# Editing an antibody Fv against a Drancourtella carrier domain

The target is a carrier domain-containing protein from Drancourtella sp. An12.

Target sequence: MVFMTVQEAKEDIIQSIIKITETEAEVTENTEVVHGLGLASMEVFMLLGELEDIYGIDLSPKMVEHVKTVGELCNIIIDRLRG

Starting Fv, numbered sequentially along each chain: VH: QVQLQESGPGLVAPSQSLSITCTVSGFSLTNYIVNWVRQPPGKGLEWLGMIITEEETRYNSALKSRLSISKDNSKSQVFLKMNSLHTDDTARYYCARQDGYIMDYWGQGTTVTVSS VL: DIVLTQSPASLSASVGETVTITCRASGNIEENLAWYQQKQGKSPQLLVYYADRLADGVPSRFSGSGSGTQYSLKINSLQPDDFGSYYCQHHSGWSTFGGGTKLEIK

Here is the predicted structure of the unmutated complex.
Amino acid sequence: MVFMTVQEAKEDIIQSIIKITETEAEVTENTEVVHGLGLASMEVFMLLGELEDIYGIDLSPKMVEHVKTVGELCNIIIDRLRG
Amino acid sequence: QVQLQESGPGLVAPSQSLSITCTVSGFSLTNYIVNWVRQPPGKGLEWLGMIITEEETRYNSALKSRLSISKDNSKSQVFLKMNSLHTDDTARYYCARQDGYIMDYWGQGTTVTVSS
Amino acid sequence: DIVLTQSPASLSASVGETVTITCRASGNIEENLAWYQQKQGKSPQLLVYYADRLADGVPSRFSGSGSGTQYSLKINSLQPDDFGSYYCQHHSGWSTFGGGTKLEIK
Repeated sequence: MVFMTVQEAKEDIIQSIIKITETEAEVTENTEVVHGLGLASMEVFMLLGELEDIYGIDLSPKMVEHVKTVGELCNIIIDRLRG
Repeated sequence: QVQLQESGPGLVAPSQSLSITCTVSGFSLTNYIVNWVRQPPGKGLEWLGMIITEEETRYNSALKSRLSISKDNSKSQVFLKMNSLHTDDTARYYCARQDGYIMDYWGQGTTVTVSS
Repeated sequence: DIVLTQSPASLSASVGETVTITCRASGNIEENLAWYQQKQGKSPQLLVYYADRLADGVPSRFSGSGSGTQYSLKINSLQPDDFGSYYCQHHSGWSTFGGGTKLEIK
């Protein structure tokens, strides 16, 4: 995946999250991953695995342990895409 | 009280198939991942795979061609099937519940001996 | 695929001693490492996760440390109940175990 800007990358990741979770909720950078998307812990595991596949990255469990918001998750993914 | 209990055939001939059932209680299989791990006599632990949903599994790449993991959420049962058995598949087989990324509760294991 | 190499393979020690067991990963695992204890004839039990976090109910004389590819489990003031085997595990969307370290009474 090659993105022109950080904002383009965030938009793409948010759309992937919407598609994977099939949420009807509005998703922004401030949306909470667990409560805002209505996910049980097993669904979070699935979401992270799907994002790894889409973006060709490893999402370290310890790195994402403290993630609360979609924006924080986006930042981690973008950091991994840059190496 | 969380419990997992494995039940298997004990003795199986080479080239046949192995089937083991893990029966769980105290939690719902819709909420937790279950792993299979084996341990040959006197040797270390080897991860076999996991089942996440009825449609989503992951396997040890070295064994993937011979493994199948399935579950029935309504019966609280997880199933391991392994084809084309060798004597090297003799081991104690465990199922273990995963919370997050760690295995917090383990069954007592069931011994399977692959022998002529 | 990540390979975990534990050392030593076996270790003899006396009650009251302090021991350290190591686990080396073939690549950076970013502290996604757990330690399990297996007493003779029993199932494994979780001791440590995320390299240095003790599981509930684990005595504070156990401690984990490490980063990158090098990790350690330290057991201070060995008790008779601590003898058995210890396994490291890379915990991710996939799993793998180290070969184990057998801790025996001297």

All structures and binding effects here are computed, and only experiments could confirm them.

## The light-chain loops around target P61

Trial 1. Light-chain N32 hydrogen-bonds to target S60, and light-chain Y50 rests against target E65. Both touch target P61 and hydrogen-bond with K62. What do N32Y and Y50R do together?

Result: Predicted affinity is far lower, with no reliable binding pose, so the starting design remains the current lead. Either edit could disrupt the fit around target P61.

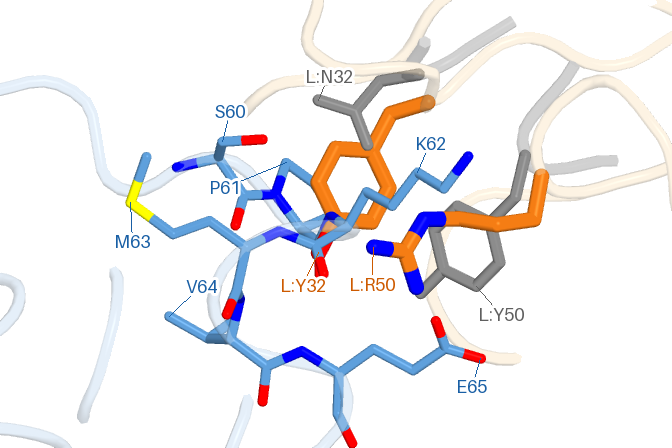
Light-chain N32Y and Y50R are overlaid on the earlier pose near target S60 to E65, with old side chains gray, new ones orange and target residues blue. The close-ups each come from a single predicted structure, whose polar contacts are dashed; the text follows the consensus of the predictions, so the two can differ.

Trial 2. Light-chain Y50 lies against target P61, K62 and E65. How does Y50G fare alone?

Result: It scores far below the current lead and cannot be placed with confidence. Glycine has no side chain, suggesting that the ring supplies important packing.

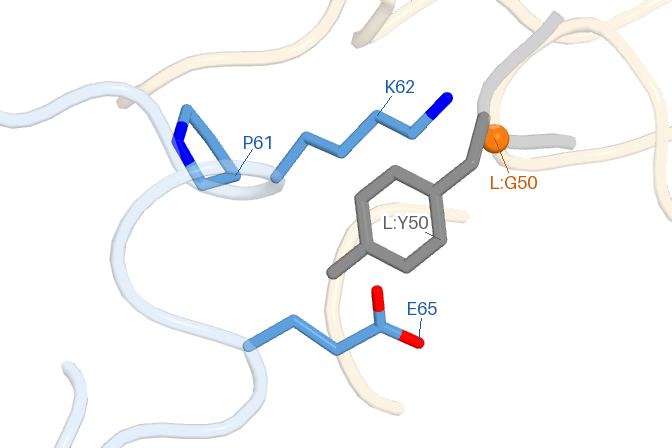
Light-chain Y50G is overlaid on the earlier pose beside target P61, K62 and E65.

Trial 3. Light-chain S92 only grazes target F45 and P61. What follows from S92D?

Result: Predicted affinity is higher, and S92D is carried forward. The aspartate just brushes target P61. Heavy-chain Y32 gains contact with target S41, while heavy-chain M50 and E56 lose target F45 and M46, respectively. The aspartate's own contacts do not explain the gain.

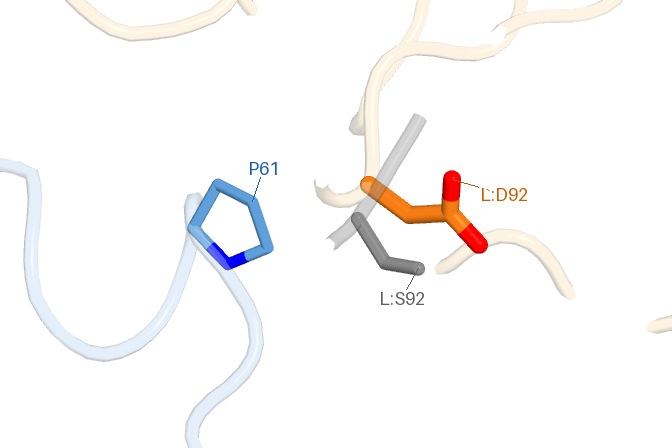
Light-chain S92D is shown beside target P61.

Trial 4. Light-chain E31 touches target K62, and light-chain Y50 meets target P61, K62 and E65. How do E31N and Y50W compare?

Result: The pair is computed to be strongly unfavorable, and its pose is uncertain. Removing a negative charge near lysine or enlarging the ring could be responsible.

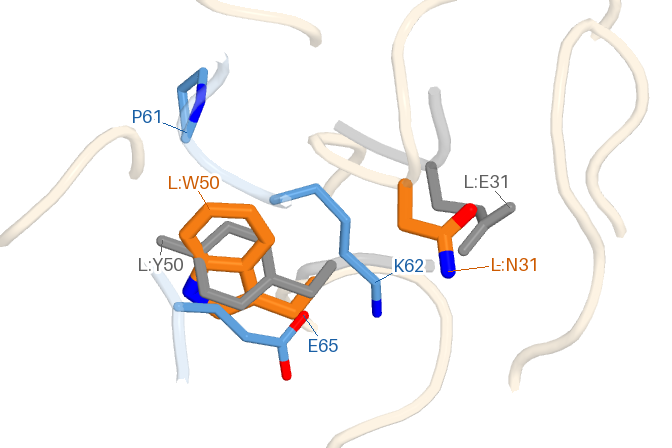
Light-chain E31N and Y50W are overlaid on the earlier pose near target P61, K62 and E65.

## CDR-H3 and the neighboring loops

Trial 5. The backbone of heavy-chain G100 hydrogen-bonds to target S41, and light-chain H91 skims target P61. What happens with G100W and H91R?

Result: The variant scores far below the current lead, without a dependable pose. Tryptophan's bulk or arginine's charge may be hard to accommodate.

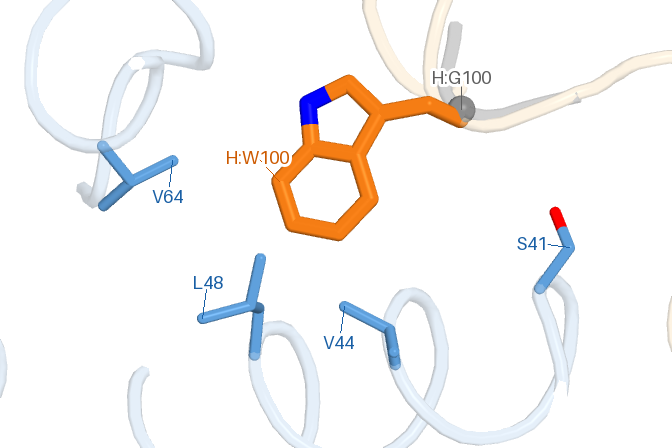
Heavy-chain G100W is overlaid on the earlier pose among target S41, V44, L48 and V64.

Trial 6. Heavy-chain G100 has its backbone bond to target S41, while light-chain R53 forms a salt bridge with target E65 and a hydrogen bond with H66. What do G100I and R53S bring?

Result: Predicted affinity is higher, and both edits join the current lead. Heavy-chain I100 keeps the backbone bond and adds contact with target V44, while light-chain S53 hydrogen-bonds to target E65. Hydrophobic packing between isoleucine and valine plausibly helps, though neither edit is tested alone.

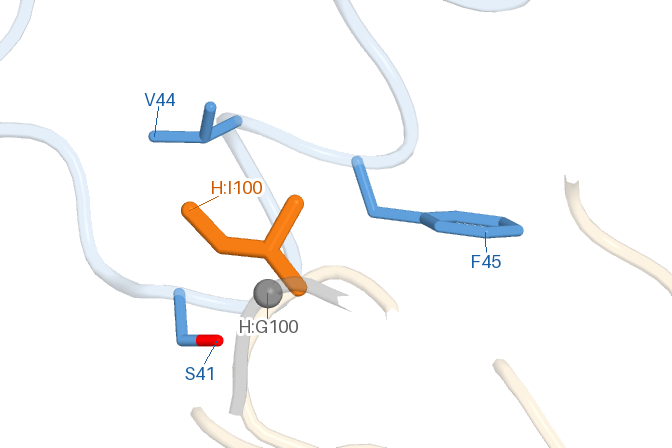
Heavy-chain G100I is shown with target S41, V44 and F45.

Trial 7. Light-chain Y50 contacts target P61, K62 and E65, with a backbone hydrogen bond to K62, and light-chain G93 grazes target F45. How do Y50W and G93I fare?

Result: They are computed to be strongly unfavorable. Light-chain W50 keeps target P61 and E65 but loses K62, and light-chain I93 still hardly reaches target F45. Heavy-chain I52 and R58 lose target F45, and light-chain S53 loses its bond to target E65. Tryptophan may shift the interface, but both trials containing Y50W include a second edit.

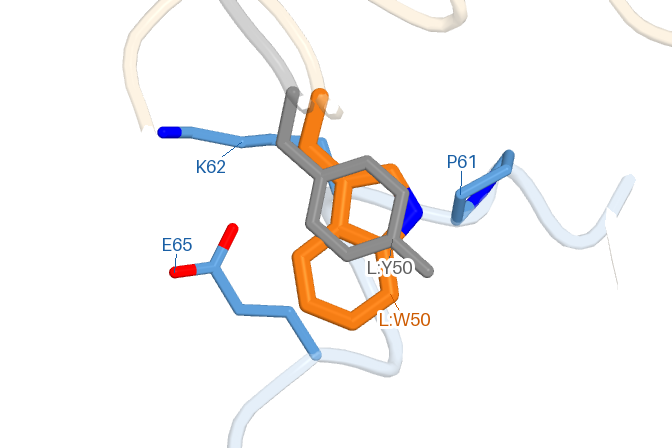
Light-chain Y50W is shown with target P61, K62 and E65.

Trial 8. Heavy-chain M50 touches target F45, and heavy-chain Y101 lies against target F45, L48 and P61. What is the effect of M50W with Y101V?

Result: Predicted affinity is much lower, and no clear pose emerges. Valine may be too short to span this hydrophobic patch, or tryptophan may crowd it.

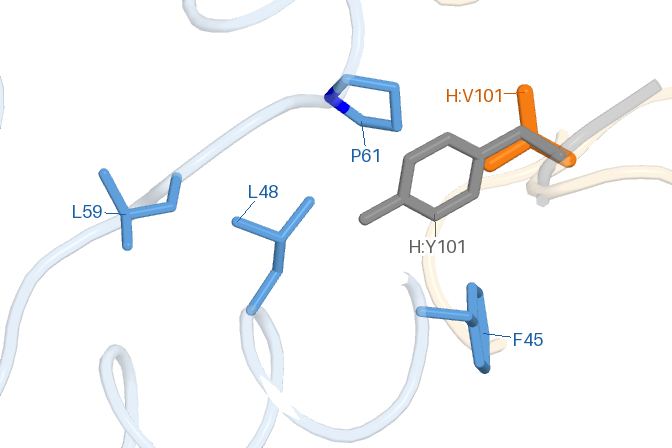
Heavy-chain Y101V is shown with target F45, L48, L59 and P61.

Trial 9. Light-chain E30 lightly touches target S60, K62 and M63, and light-chain H91 skims target P61. What do E30D and H91A change?

Result: The pair scores above the current lead and is kept. Light-chain D30 contacts target S60 and forms a salt bridge with target R80, although it sits near the similarly charged target D58. Light-chain A91 makes no consistent contact. Heavy-chain N31 gains a backbone hydrogen bond with target S41, heavy-chain I52 and R58 lose target F45, and heavy-chain T53 loses target M46. The new polar contacts may outweigh the lost packing, but neither edit can be credited alone.

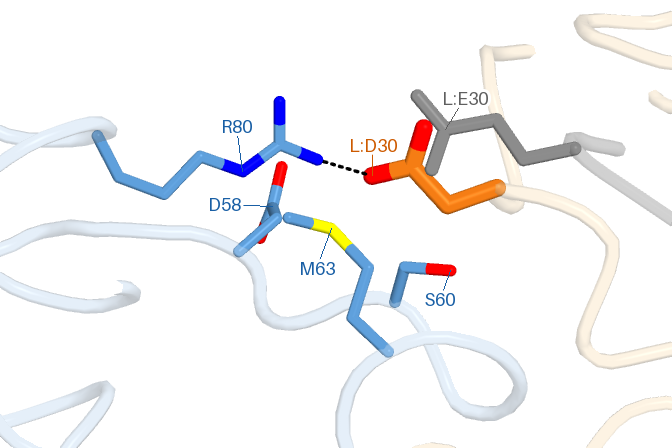
Light-chain E30D is shown with target D58, S60, M63 and R80.

Trial 10. Heavy-chain D99 hydrogen-bonds to target S41, and light-chain N32 rests on target P61. How do D99N and N32L perform?

Result: They score far below the current lead, with the pose unresolved. The interface may depend on the aspartate's strong hydrogen-bond acceptors, the light-chain asparagine's polarity, or both.

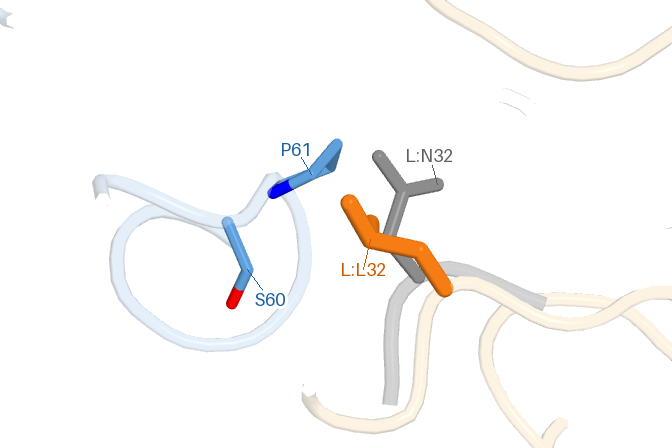
Light-chain N32L is shown beside target S60 and P61.

Trial 11. Light-chain Y50 now touches target P61 and E65. What does Y50D do?

Result: Predicted affinity is lower. The aspartate loses the ring's packing and sits near target E65, which probably repels it. Heavy-chain N31 also loses its bond to target S41, and heavy-chain M50 and Y101 lose target F45 and L48, respectively.

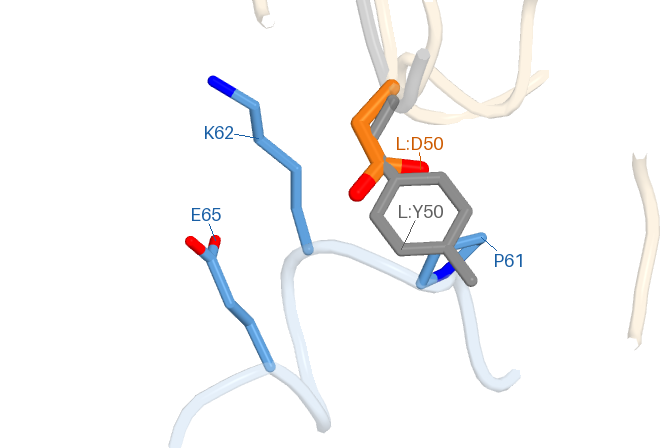
Light-chain Y50D is shown with target P61, K62 and E65.

Trial 12. Heavy-chain Q98 makes only glancing contact with target S41 and F45. How does Q98F compare?

Result: It is computed to be strongly unfavorable. The ring meets target F45, and light-chain E31 gains a salt bridge with target K62. However, heavy-chain I100 loses its backbone bond to target S41, and heavy-chain Y101 loses target L48. Fitting the ring probably displaces the rest of CDR-H3.

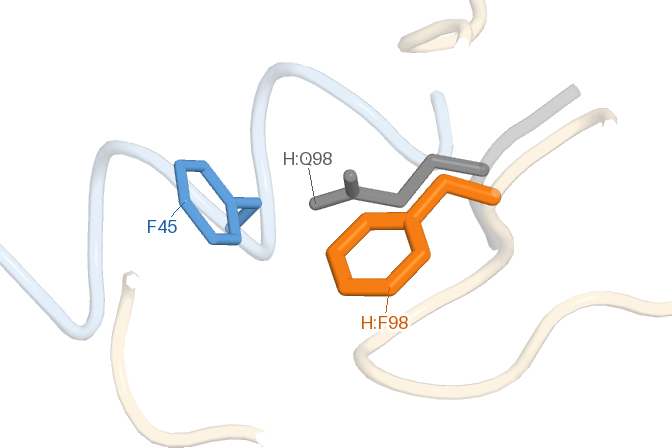
Heavy-chain Q98F is shown beside target F45.

## CDR-H1 and target S41

Trial 13. Heavy-chain Y32 leans against target S41. What follows from Y32V?

Result: Predicted affinity is far lower, and the variant has no trustworthy pose. A short, branched valine probably cannot replace the ring's broad surface.

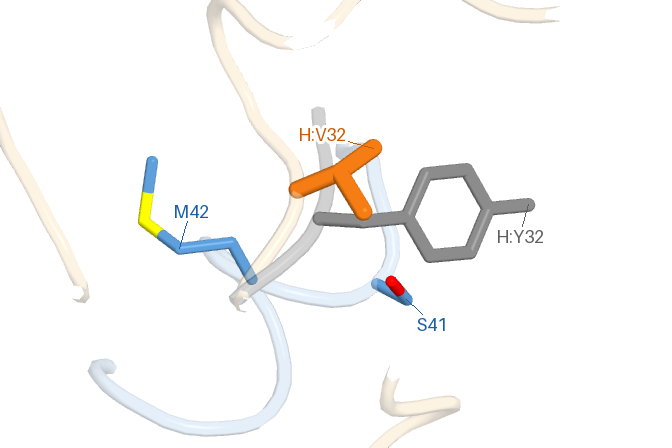
Heavy-chain Y32V is shown with target S41 and M42.

Trial 14. Heavy-chain Y32 touches target S41, to which heavy-chain D99 hydrogen-bonds. What happens with Y32L and D99R?

Result: This variant scores far below the current lead and cannot be positioned reliably. Losing the ring, reversing the charge, or both may undo the fit around target S41.

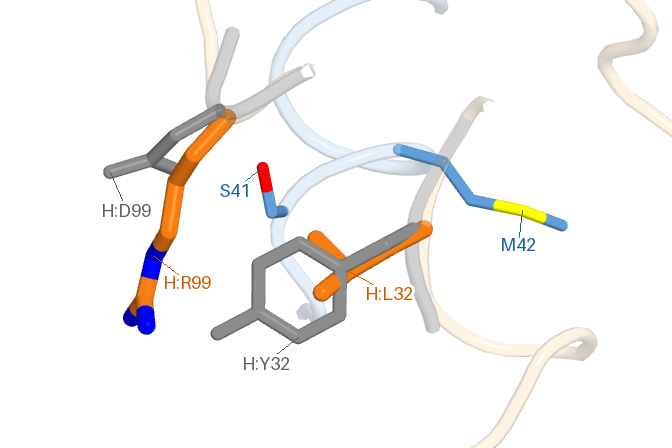
Heavy-chain Y32L and D99R are overlaid on the earlier pose near target S41 and M42.

Trial 15. Heavy-chain Y32 contacts target S41, and light-chain N32 contacts target P61. How does heavy-chain Y32F fare with light-chain N32Y?

Result: The pair is computed to be unfavorable. Heavy-chain F32 still meets target S41. Light-chain Y32 touches target S60 and P61 and hydrogen-bonds to target E52 and the L59 backbone, but heavy-chain Y101 loses target L48. That loss, or the missing heavy-chain hydroxyl, may outweigh the new bonds.

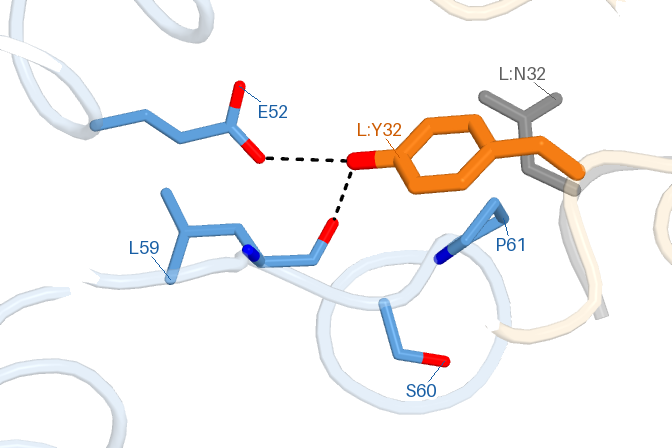
Light-chain N32Y is shown with target E52, L59, S60 and P61.

## CDR-L1 and CDR-L2 along target D58 to E65

Trial 16. Light-chain N32 and Y50 both touch target P61, and Y50 also reaches target E65. What do N32H and Y50L do?

Result: Predicted affinity is much lower, and the pose is uncertain. This fits a preference for the original asparagine and tyrosine, without showing which matters more.

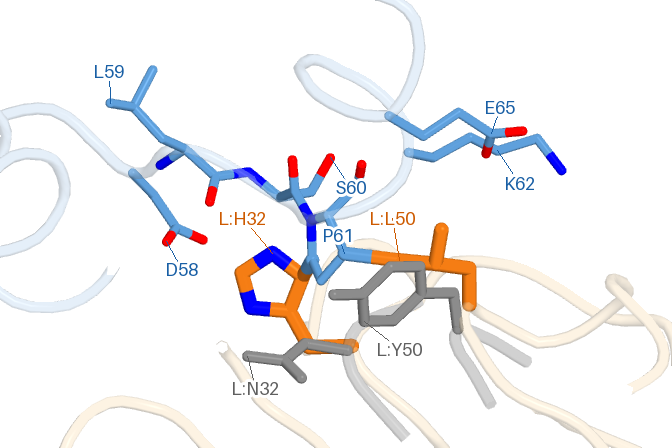
Light-chain N32H and Y50L are shown with target D58 to K62 and E65.

Trial 17. Light-chain D30 touches target S60, forms a salt bridge with target R80 and lies near target D58. What is the effect of D30T?

Result: It is computed to be favorable and enters the current lead. Threonine rests against target D58 and S60. The salt bridge disappears, as does the contact of heavy-chain M50 with target F45. Relieving repulsion between the two aspartates probably more than compensates.

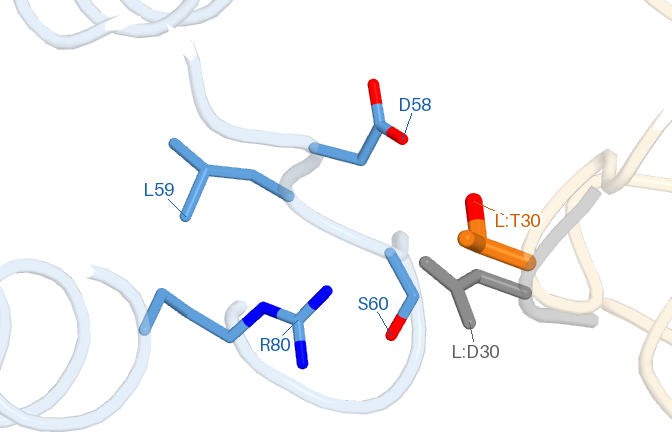
Light-chain D30T is shown with target D58, L59, S60 and R80.

Trial 18. Light-chain D52 forms a salt bridge with target K62. How does D52F compare?

Result: It scores below the current lead and is not kept. Phenylalanine only brushes target K62, so the lost charge pairing is the likely cost.

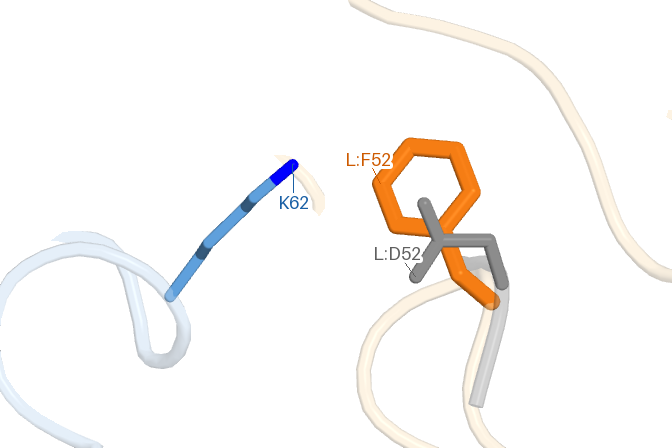
Light-chain D52F is shown beside target K62.

## The whole interface

The best design comes from trial 17, with predicted affinity far higher than at the start. It carries heavy-chain G100I and light-chain E30T (by way of D30), R53S, H91A and S92D.

Final Fv: VH: QVQLQESGPGLVAPSQSLSITCTVSGFSLTNYIVNWVRQPPGKGLEWLGMIITEEETRYNSALKSRLSISKDNSKSQVFLKMNSLHTDDTARYYCARQDIYIMDYWGQGTTVTVSS VL: DIVLTQSPASLSASVGETVTITCRASGNITENLAWYQQKQGKSPQLLVYYADSLADGVPSRFSGSGSGTQYSLKINSLQPDDFGSYYCQHADGWSTFGGGTKLEIK

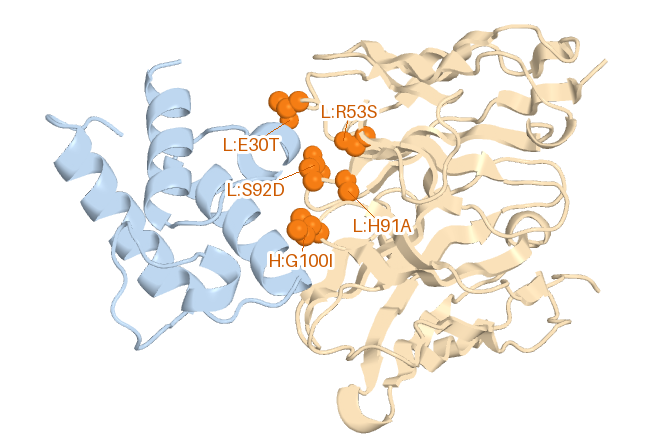
The final complex shows the target in pale blue, the binder in pale orange and side chains that differ from the start as orange spheres.

Around target S41, the predictions favor a ring at heavy-chain Y32, an acidic hydrogen-bond partner at heavy-chain D99, and backbone bonds from heavy-chain N31 and I100. Target M42, V44, F45 and M46 suit hydrophobic partners, here heavy-chain I33, I52, I100 and Y101, though I33 and I52 are never varied.

Along target D58 to E65, they favor light-chain Y50 for aromatic packing, compact polar light-chain N32, neutral light-chain T30 beside target D58, and acidic light-chain D52 facing target K62. Support for light-chain N32 and heavy-chain D99, I100 and Y101 comes only from paired edits.

The predictions argue against removing the interface's tyrosine rings, placing acids beside target D58 or E65, and adding bulk that costs CDR-H3 its existing contacts, even when the larger side chain makes new ones.